The starting design is a nanobody modelled against the helices of a PhoU domain-containing protein from Vulcanisaeta. All structures and outcomes here are computed predictions, not laboratory measurements.

Target: MCCKLSELSIVESIIDLGLNSADILREAAMAFINGDVEDAMEVLDRRVTMRSKSLEVIKSIYGSSLHVDVGGRLMMIVESIRRISEYSYDIAEITLDTYG

Starting nanobody: QVQLVESGGGSVQAGGSLRLSCAASGNTHRIKEMGWFRQGPGKEREGVASISTYGGSTYYTDSVKGRFTISQDNAKNTIYLQMNSLKPEDTAMYFCAGPTLYFPGEFSEEDVKYWGRGTQVTVSS

This is the structural model for those sequences.
């Protein structure tokens, strides 16, 4: 019952966040390419849950017993993933502005 | 829209087996995981099992591990729940659930965007 189990759970959560961000980016890009306003709106609908999931991961890192160097690097990874999702929402907004 | 339709519920004696199905139709690309919740008499709805469309990862609540198996047929947009060694406490309305995000384990009720109407499972002593 040590920090190694917590480290694996945090890493799994980051991977999940990355998977969702990559999927959201792909869907946003395809919605723009196809002029698909409905799919762009579906991309935006996921904003609240994704932002909440990102915050939960950040809280897990802060609440862990990880060495400060490891925690800091994990935070940088989470921030990069979060930015990918936010750019995807920007693409979805552009799709709505362009084709809506 | 996505529509989820359950089937395969019924009545069985304790120790028996049932197989539930849930078929998804409509804009099924929006669903990233599918799973089963259940609500027993006078109880809150609880997660039972889930499977991710990415990689086929599965989750089971502790009370059903080793007895229930979730599987999927992606060609038919259908998931199955094989329920073996059924107990009276498994009696519940079983609901198919479809969130639009991937989750590393169980997904909670508030993460579900699409619900089925449910199918009743009754296990008698």
């Amino acid at each position: 019952m040590c920090c190694k189990l917590s480290e694996l759970s945090i890493v799994e959560s980051i991977i999940d966040l990355g998977l969702n961000s990559a999927d959201i980016l792909r869907e946003a890009a395809m919605a723009f390419i196809n002029g698909d306003v409905e799919d762009a709106m579906e991309v935006l609908d996921r904003r609240v849950t994704m932002r909440s999931k990102s915050l939960e991961v950040i809280k897990s890192i802060y609440g862990s017993s990880l060495h400060v160097d490891v925690g800091g690097r994990l935070m940088m990874i989470v921030e990069s993933i979060r930015r990918i999702s936010e750019y995807s929402y920007d693409i979805a907004e552009i799709t709505l502005d362009t084709y809506g | 829209q996505v529509q989820l339709v359950e089937s395969g519920g019924g009545s069985v004696q304790a120790g028996g087996s049932l197989r539930l199905s849930c078929a998804a139709s409509g804009n099924t690309h929006r669903i990233k995981e599918m799973g089963w919740f259940r609500q027993g008499p006078g109880k809150e709805r609880e997660g039972v099992a889930s499977i991710s469309t990415y990689g086929g990862s599965t989750y089971y609540t502790d009370s059903v591990k080793g007895r229930f198996t979730i599987s999927q047929d992606n060609a038919k947009n259908t998931i199955y729940l094989q329920m073996n060694s059924l107990k009276p406490e498994d009696t519940a309305m079983y609901f198919c659930a479809g969130p639009t995000l991937y989750f590393p384990g169980e997904f909670s009720e508030e993460d579900v965007k699409y619900w089925g109407r449910g199918t009743q499972v009754t296990v008698s002593s």

Numbering runs sequentially along each chain, not by an antibody scheme. The nanobody's CDR3 lays L101, Y102, F103 and P104 against the helices, while Y54 in CDR2 rests on target L19. R30 and K32 in CDR1, and K113 in CDR3, form salt bridges with acidic target residues. Every substitution is made in the current lead, initially this nanobody.

Trial 1. What does P99→G/S108→K do, given that neither CDR3 residue touches the target steadily?

Prediction: Binding is essentially unchanged, and the pair is not kept. The new residues make no steady contact either, which may explain the indifference.

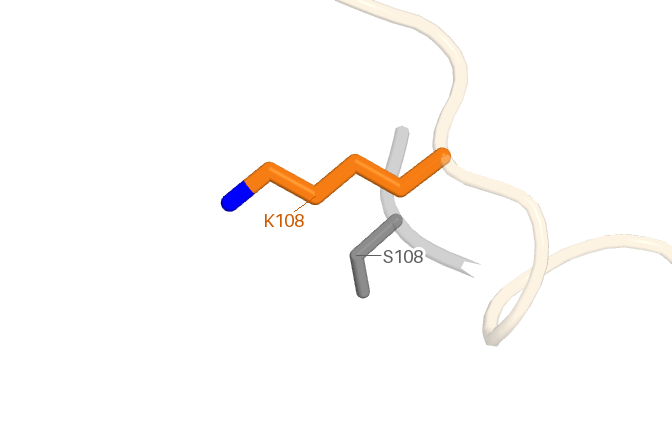
S108→K, old side chain gray and new orange; target residues, blue in close-ups, are too distant to appear here. Each close-up shows one of several predicted models, with close polar atoms joined by dashes; the text goes by what most predictions agree on, which may be fewer bonds.

Trial 2. Y54 rests on target L19, and Y114 in CDR3 grazes target E42. How does Y54→F/Y114→M fare?

Prediction: The pair is predicted to weaken binding. Both tyrosine hydroxyls and one ring are lost, but without a reliable pose the cause stays open.

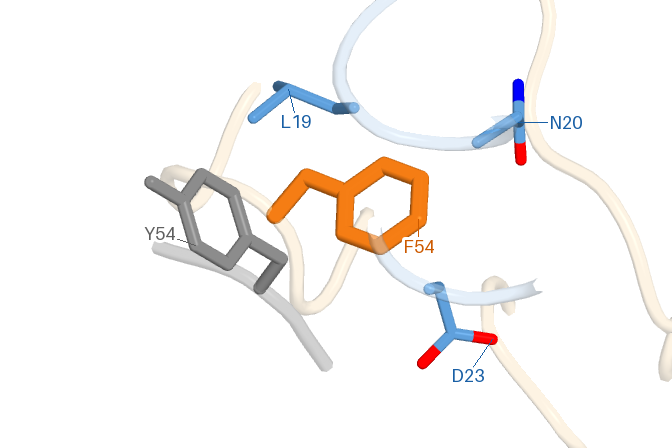
Y54→F beside target L19, N20 and D23.

Trial 3. L101 nestles among target N20, R46, T49 and M50. Y102 lies against target L19 and N20, with a backbone hydrogen bond to the latter. What follows from L101→F/Y102→N?

Prediction: Binding is reduced, and the nanobody's placement is uncertain. Phenylalanine may crowd the leucine's site, or asparagine may cover too little of the neighboring surface.

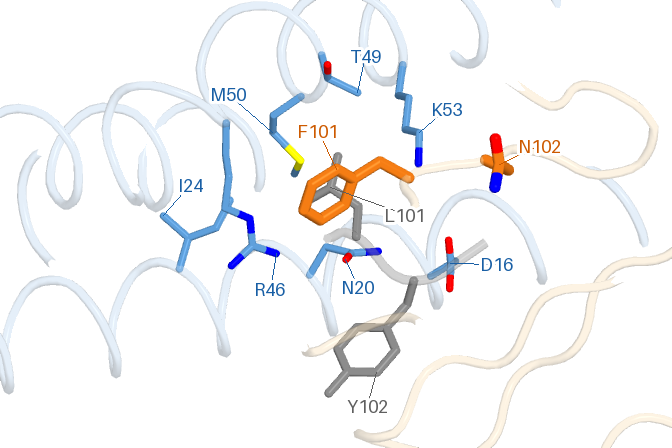
L101→F/Y102→N with target N20, R46, T49 and M50.

Trial 4. What if both residues flanking target N20 shrink, through L101→V/Y102→V?

Prediction: Weaker binding is expected. No dependable contacts emerge, though two short, branched side chains plausibly reach less of the helices.

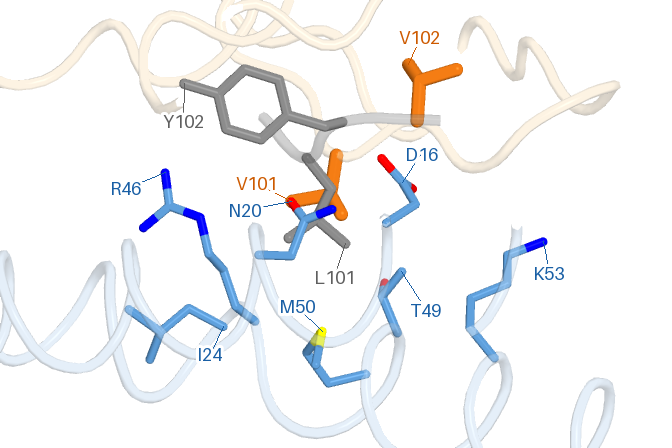
L101→V/Y102→V near target N20, R46 and T49.

Trial 5. At the same patch, how does L101→V/Y102→T compare with the current lead?

Prediction: Predicted binding is reduced, with the pose unresolved. Threonine offers a hydroxyl, but probably cannot replace the broad surface of tyrosine's ring.

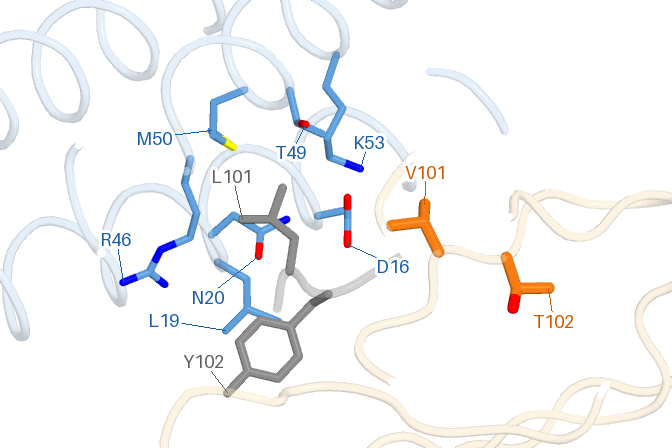
L101→V/Y102→T laid onto the earlier pose, with target L19, N20 and R46.

Trial 6. L101 reaches target N20, R46, T49 and M50, while P104 sits against target D16. What comes of L101→V/P104→V?

Prediction: Binding stays about the same, so the starting design remains the current lead. V101 touches only target R46 and T49. V104 meets target E12 and D16, adding a backbone hydrogen bond to D16, and binder H29 gains a hydrogen bond to target D39. Tolerance of V101 hints that losing Y102 hurt in trials 4 and 5, although the new contacts could be offsetting a cost here.

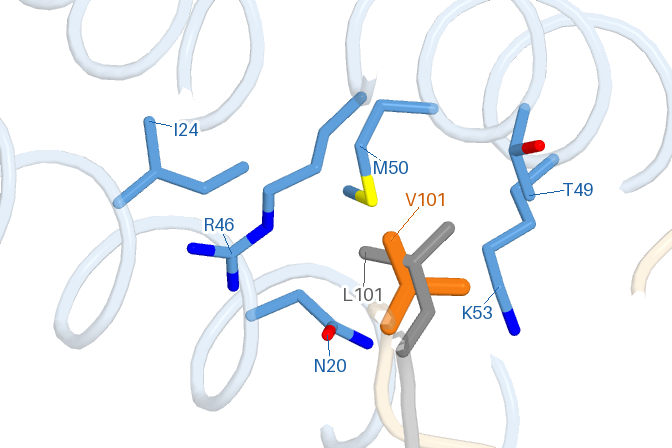
L101→V among target N20, R46, T49 and M50.

Trial 7. In CDR3, T100 brushes target R46 and F103 leans on target K53. What is the effect of T100→Y/F103→T?

Prediction: These substitutions are predicted to weaken binding, and they yield no trustworthy pose. Tyrosine may be too bulky at 100, or the lysine's hydrocarbon stretch may lose a useful aromatic partner.

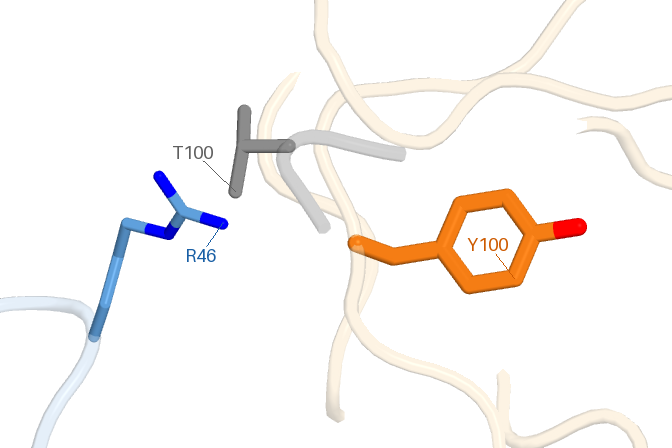
T100→Y beside target R46.

Trial 8. N27 in CDR1 skims target E38, and L101 occupies its site by target R46 and T49. How does N27→Y/L101→I turn out?

Prediction: Binding is reduced, with no reliable contacts to explain why. Isoleucine branches closer to the backbone than leucine and may fit less well, but the added tyrosine could equally be responsible.

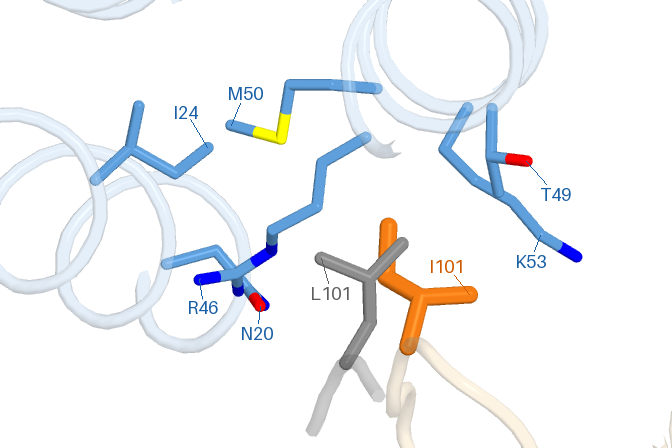
L101→I with target N20, R46, T49 and M50.

Trial 9. L101 and Y102 both press against target N20. What happens with L101→Y/Y102→N?

Prediction: Modelled binding weakens, and the docking is uncertain. As in trial 3, a ring at 101 seems unable to make up for removing the one at 102.

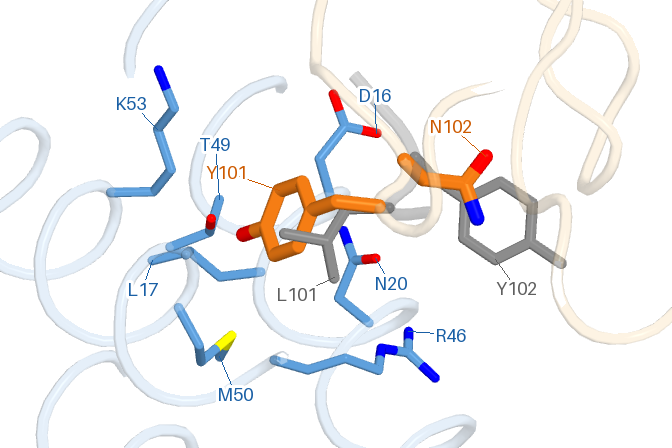
L101→Y/Y102→N near target N20, R46 and M50.

Trial 10. Y102 covers target L19 and N20, while K113 pairs with target E42 and D45. What does Y102→Q/K113→F bring?

Prediction: Predicted binding is reduced. The pose is unclear, but phenylalanine cannot form lysine's salt bridges and glutamine lacks tyrosine's ring, so either loss could matter.

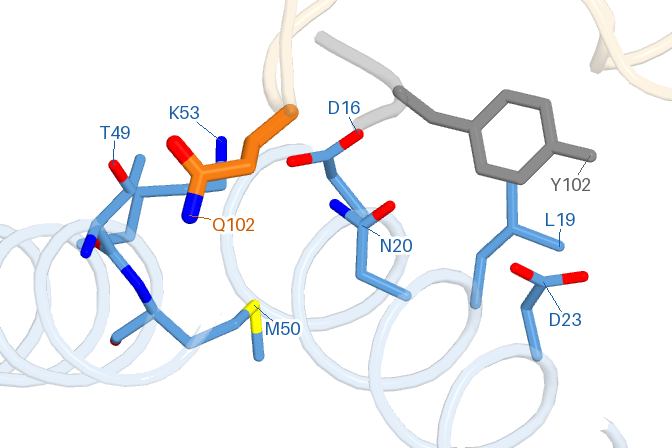
Y102→Q laid onto the earlier pose, with target L19, N20 and D23.

Trial 11. R30 forms salt bridges with target E38, D39 and E42, and L101 lies against target R46. How does R30→P/L101→R perform?

Prediction: The pair is predicted to weaken binding and gives no settled placement. Charge is a plausible reason, since a positive group leaves an acidic patch and another appears near target R46.

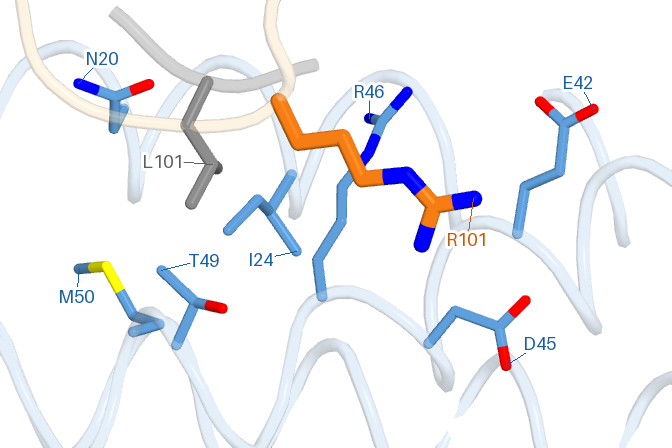
L101→R with target E42, D45, R46 and T49.

Trial 12. K32 bridges target D23 and E27, close to the like charge of target R46, which L101 touches. What results from K32→H/L101→P?

Prediction: Binding is reduced, and the contacts cannot be read reliably. Mostly neutral histidine would pair less well with the acids, while proline may distort CDR3.

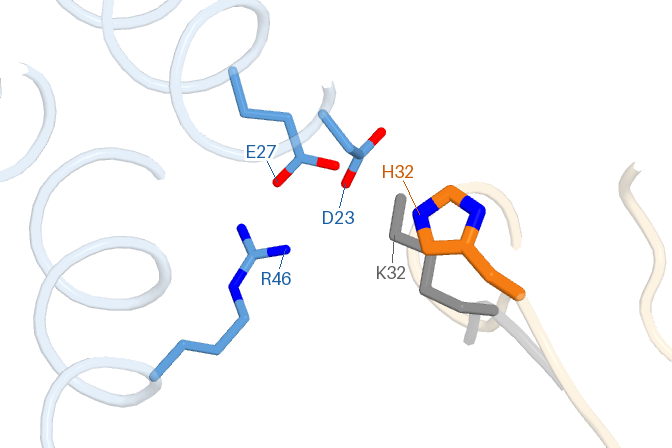
K32→H laid onto the earlier pose, with target D23, E27 and R46.

Trial 13. Y54 rests on target L19, and P104 on target D16. What does Y54→N/P104→S do?

Prediction: The pair is predicted to strengthen binding, and this variant becomes the current lead. S104 hydrogen-bonds to target D16 through both backbone and side chain. N54 only grazes target L19, and R30 loses its salt bridge to target E38, while K32 no longer sits near target R46. Serine supplies a hydroxyl and a backbone NH, both absent from proline and both suited to a carboxylate. That may explain the gain, though neither substitution is tested alone.

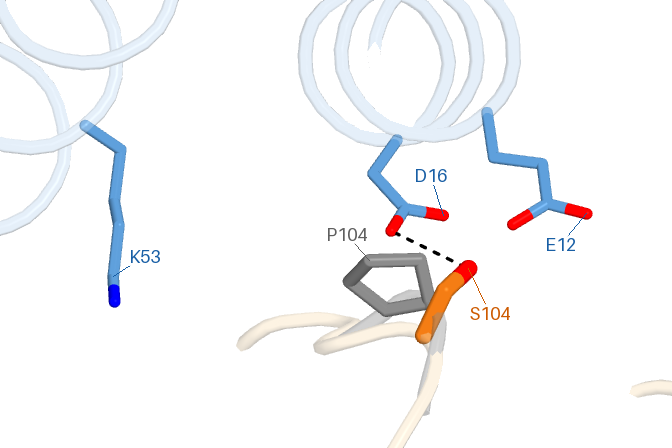
P104→S with target E12, D16 and K53.

Trial 14. T100 lightly touches target R46, and L101 sits among target N20, R46, T49 and M50. How does T100→I/L101→W fare?

Prediction: Predicted binding is greatly reduced, and the pair is dropped. No credible pose emerges; two larger side chains may overfill this part of the interface.

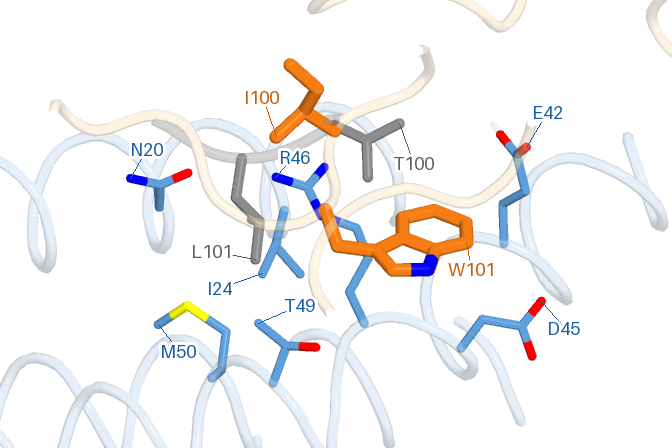
T100→I/L101→W near target N20, R46, T49 and M50.

Trial 15. In the current lead, F103 lies against target T49 and K53, with T100 at the edge of target R46. What follows from T100→A/F103→G?

Prediction: Much weaker binding is expected, with the placement in doubt. Removing the ring probably sacrifices packing, and glycine may loosen the loop, though alanine's share is unknown.

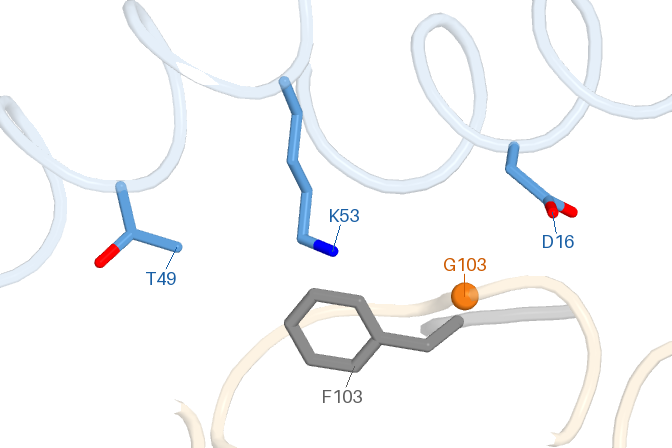
F103→G with target D16, T49 and K53.

Trial 16. Neither E33 in CDR1 nor S108 in CDR3 holds a steady target contact. What comes of E33→S/S108→K?

Prediction: Binding is improved, and both substitutions join the current lead. Neither new residue makes steady contact, but the pose shifts: Y102 trades target L19 for D23, and K32 again approaches target R46. These contacts do not clearly explain the gain. A more positive nanobody may suit this acidic surface, although S108→K brought no benefit alongside P99→G in trial 1.

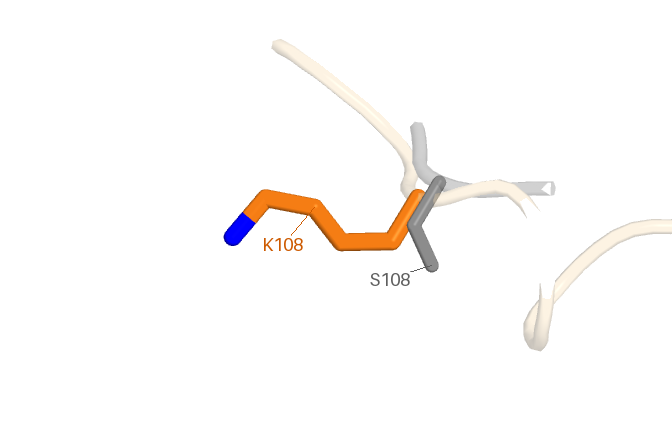
S108→K, with no target residue close enough to be drawn.

The best design overall carries E33→S/Y54→N/P104→S/S108→K. Its predicted binding is much improved over the start, with moderate confidence in the modelled interface.

Final nanobody: QVQLVESGGGSVQAGGSLRLSCAASGNTHRIKSMGWFRQGPGKEREGVASISTNGGSTYYTDSVKGRFTISQDNAKNTIYLQMNSLKPEDTAMYFCAGPTLYFSGEFKEEDVKYWGRGTQVTVSS

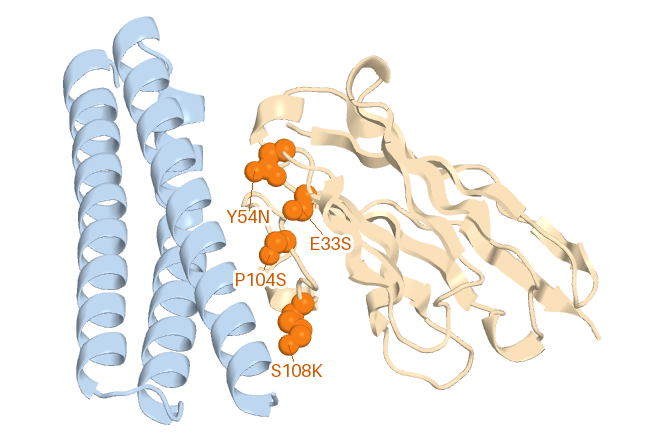
The whole final complex, target pale blue and binder pale orange, with side chains that differ from the start as orange spheres.

Against this target, the predictions favor a closely fitting CDR3. That means modestly sized T100 against target R46, medium aliphatic L101 among target N20, R46 and T49, aromatic Y102 over target N20 and D23, and aromatic F103 on target K53. A small hydrogen-bond donor at 104 appears to suit target D16.

Around this core, they favor complementary charges: R30 with target D39 and E42, K32 with target D23 and E27, K113 with target E42 and D45, and D111 with target K53. Binder H29 and Y114 add hydrogen bonds to target D39 and E42, respectively.

Because the substitutions come in pairs, individual effects are inferred. Still, the predictions argue against bulky residues at 100 or 101, charge or proline at 101, losing the rings at 102 or 103, and removing the positive side chains that meet the target's acids.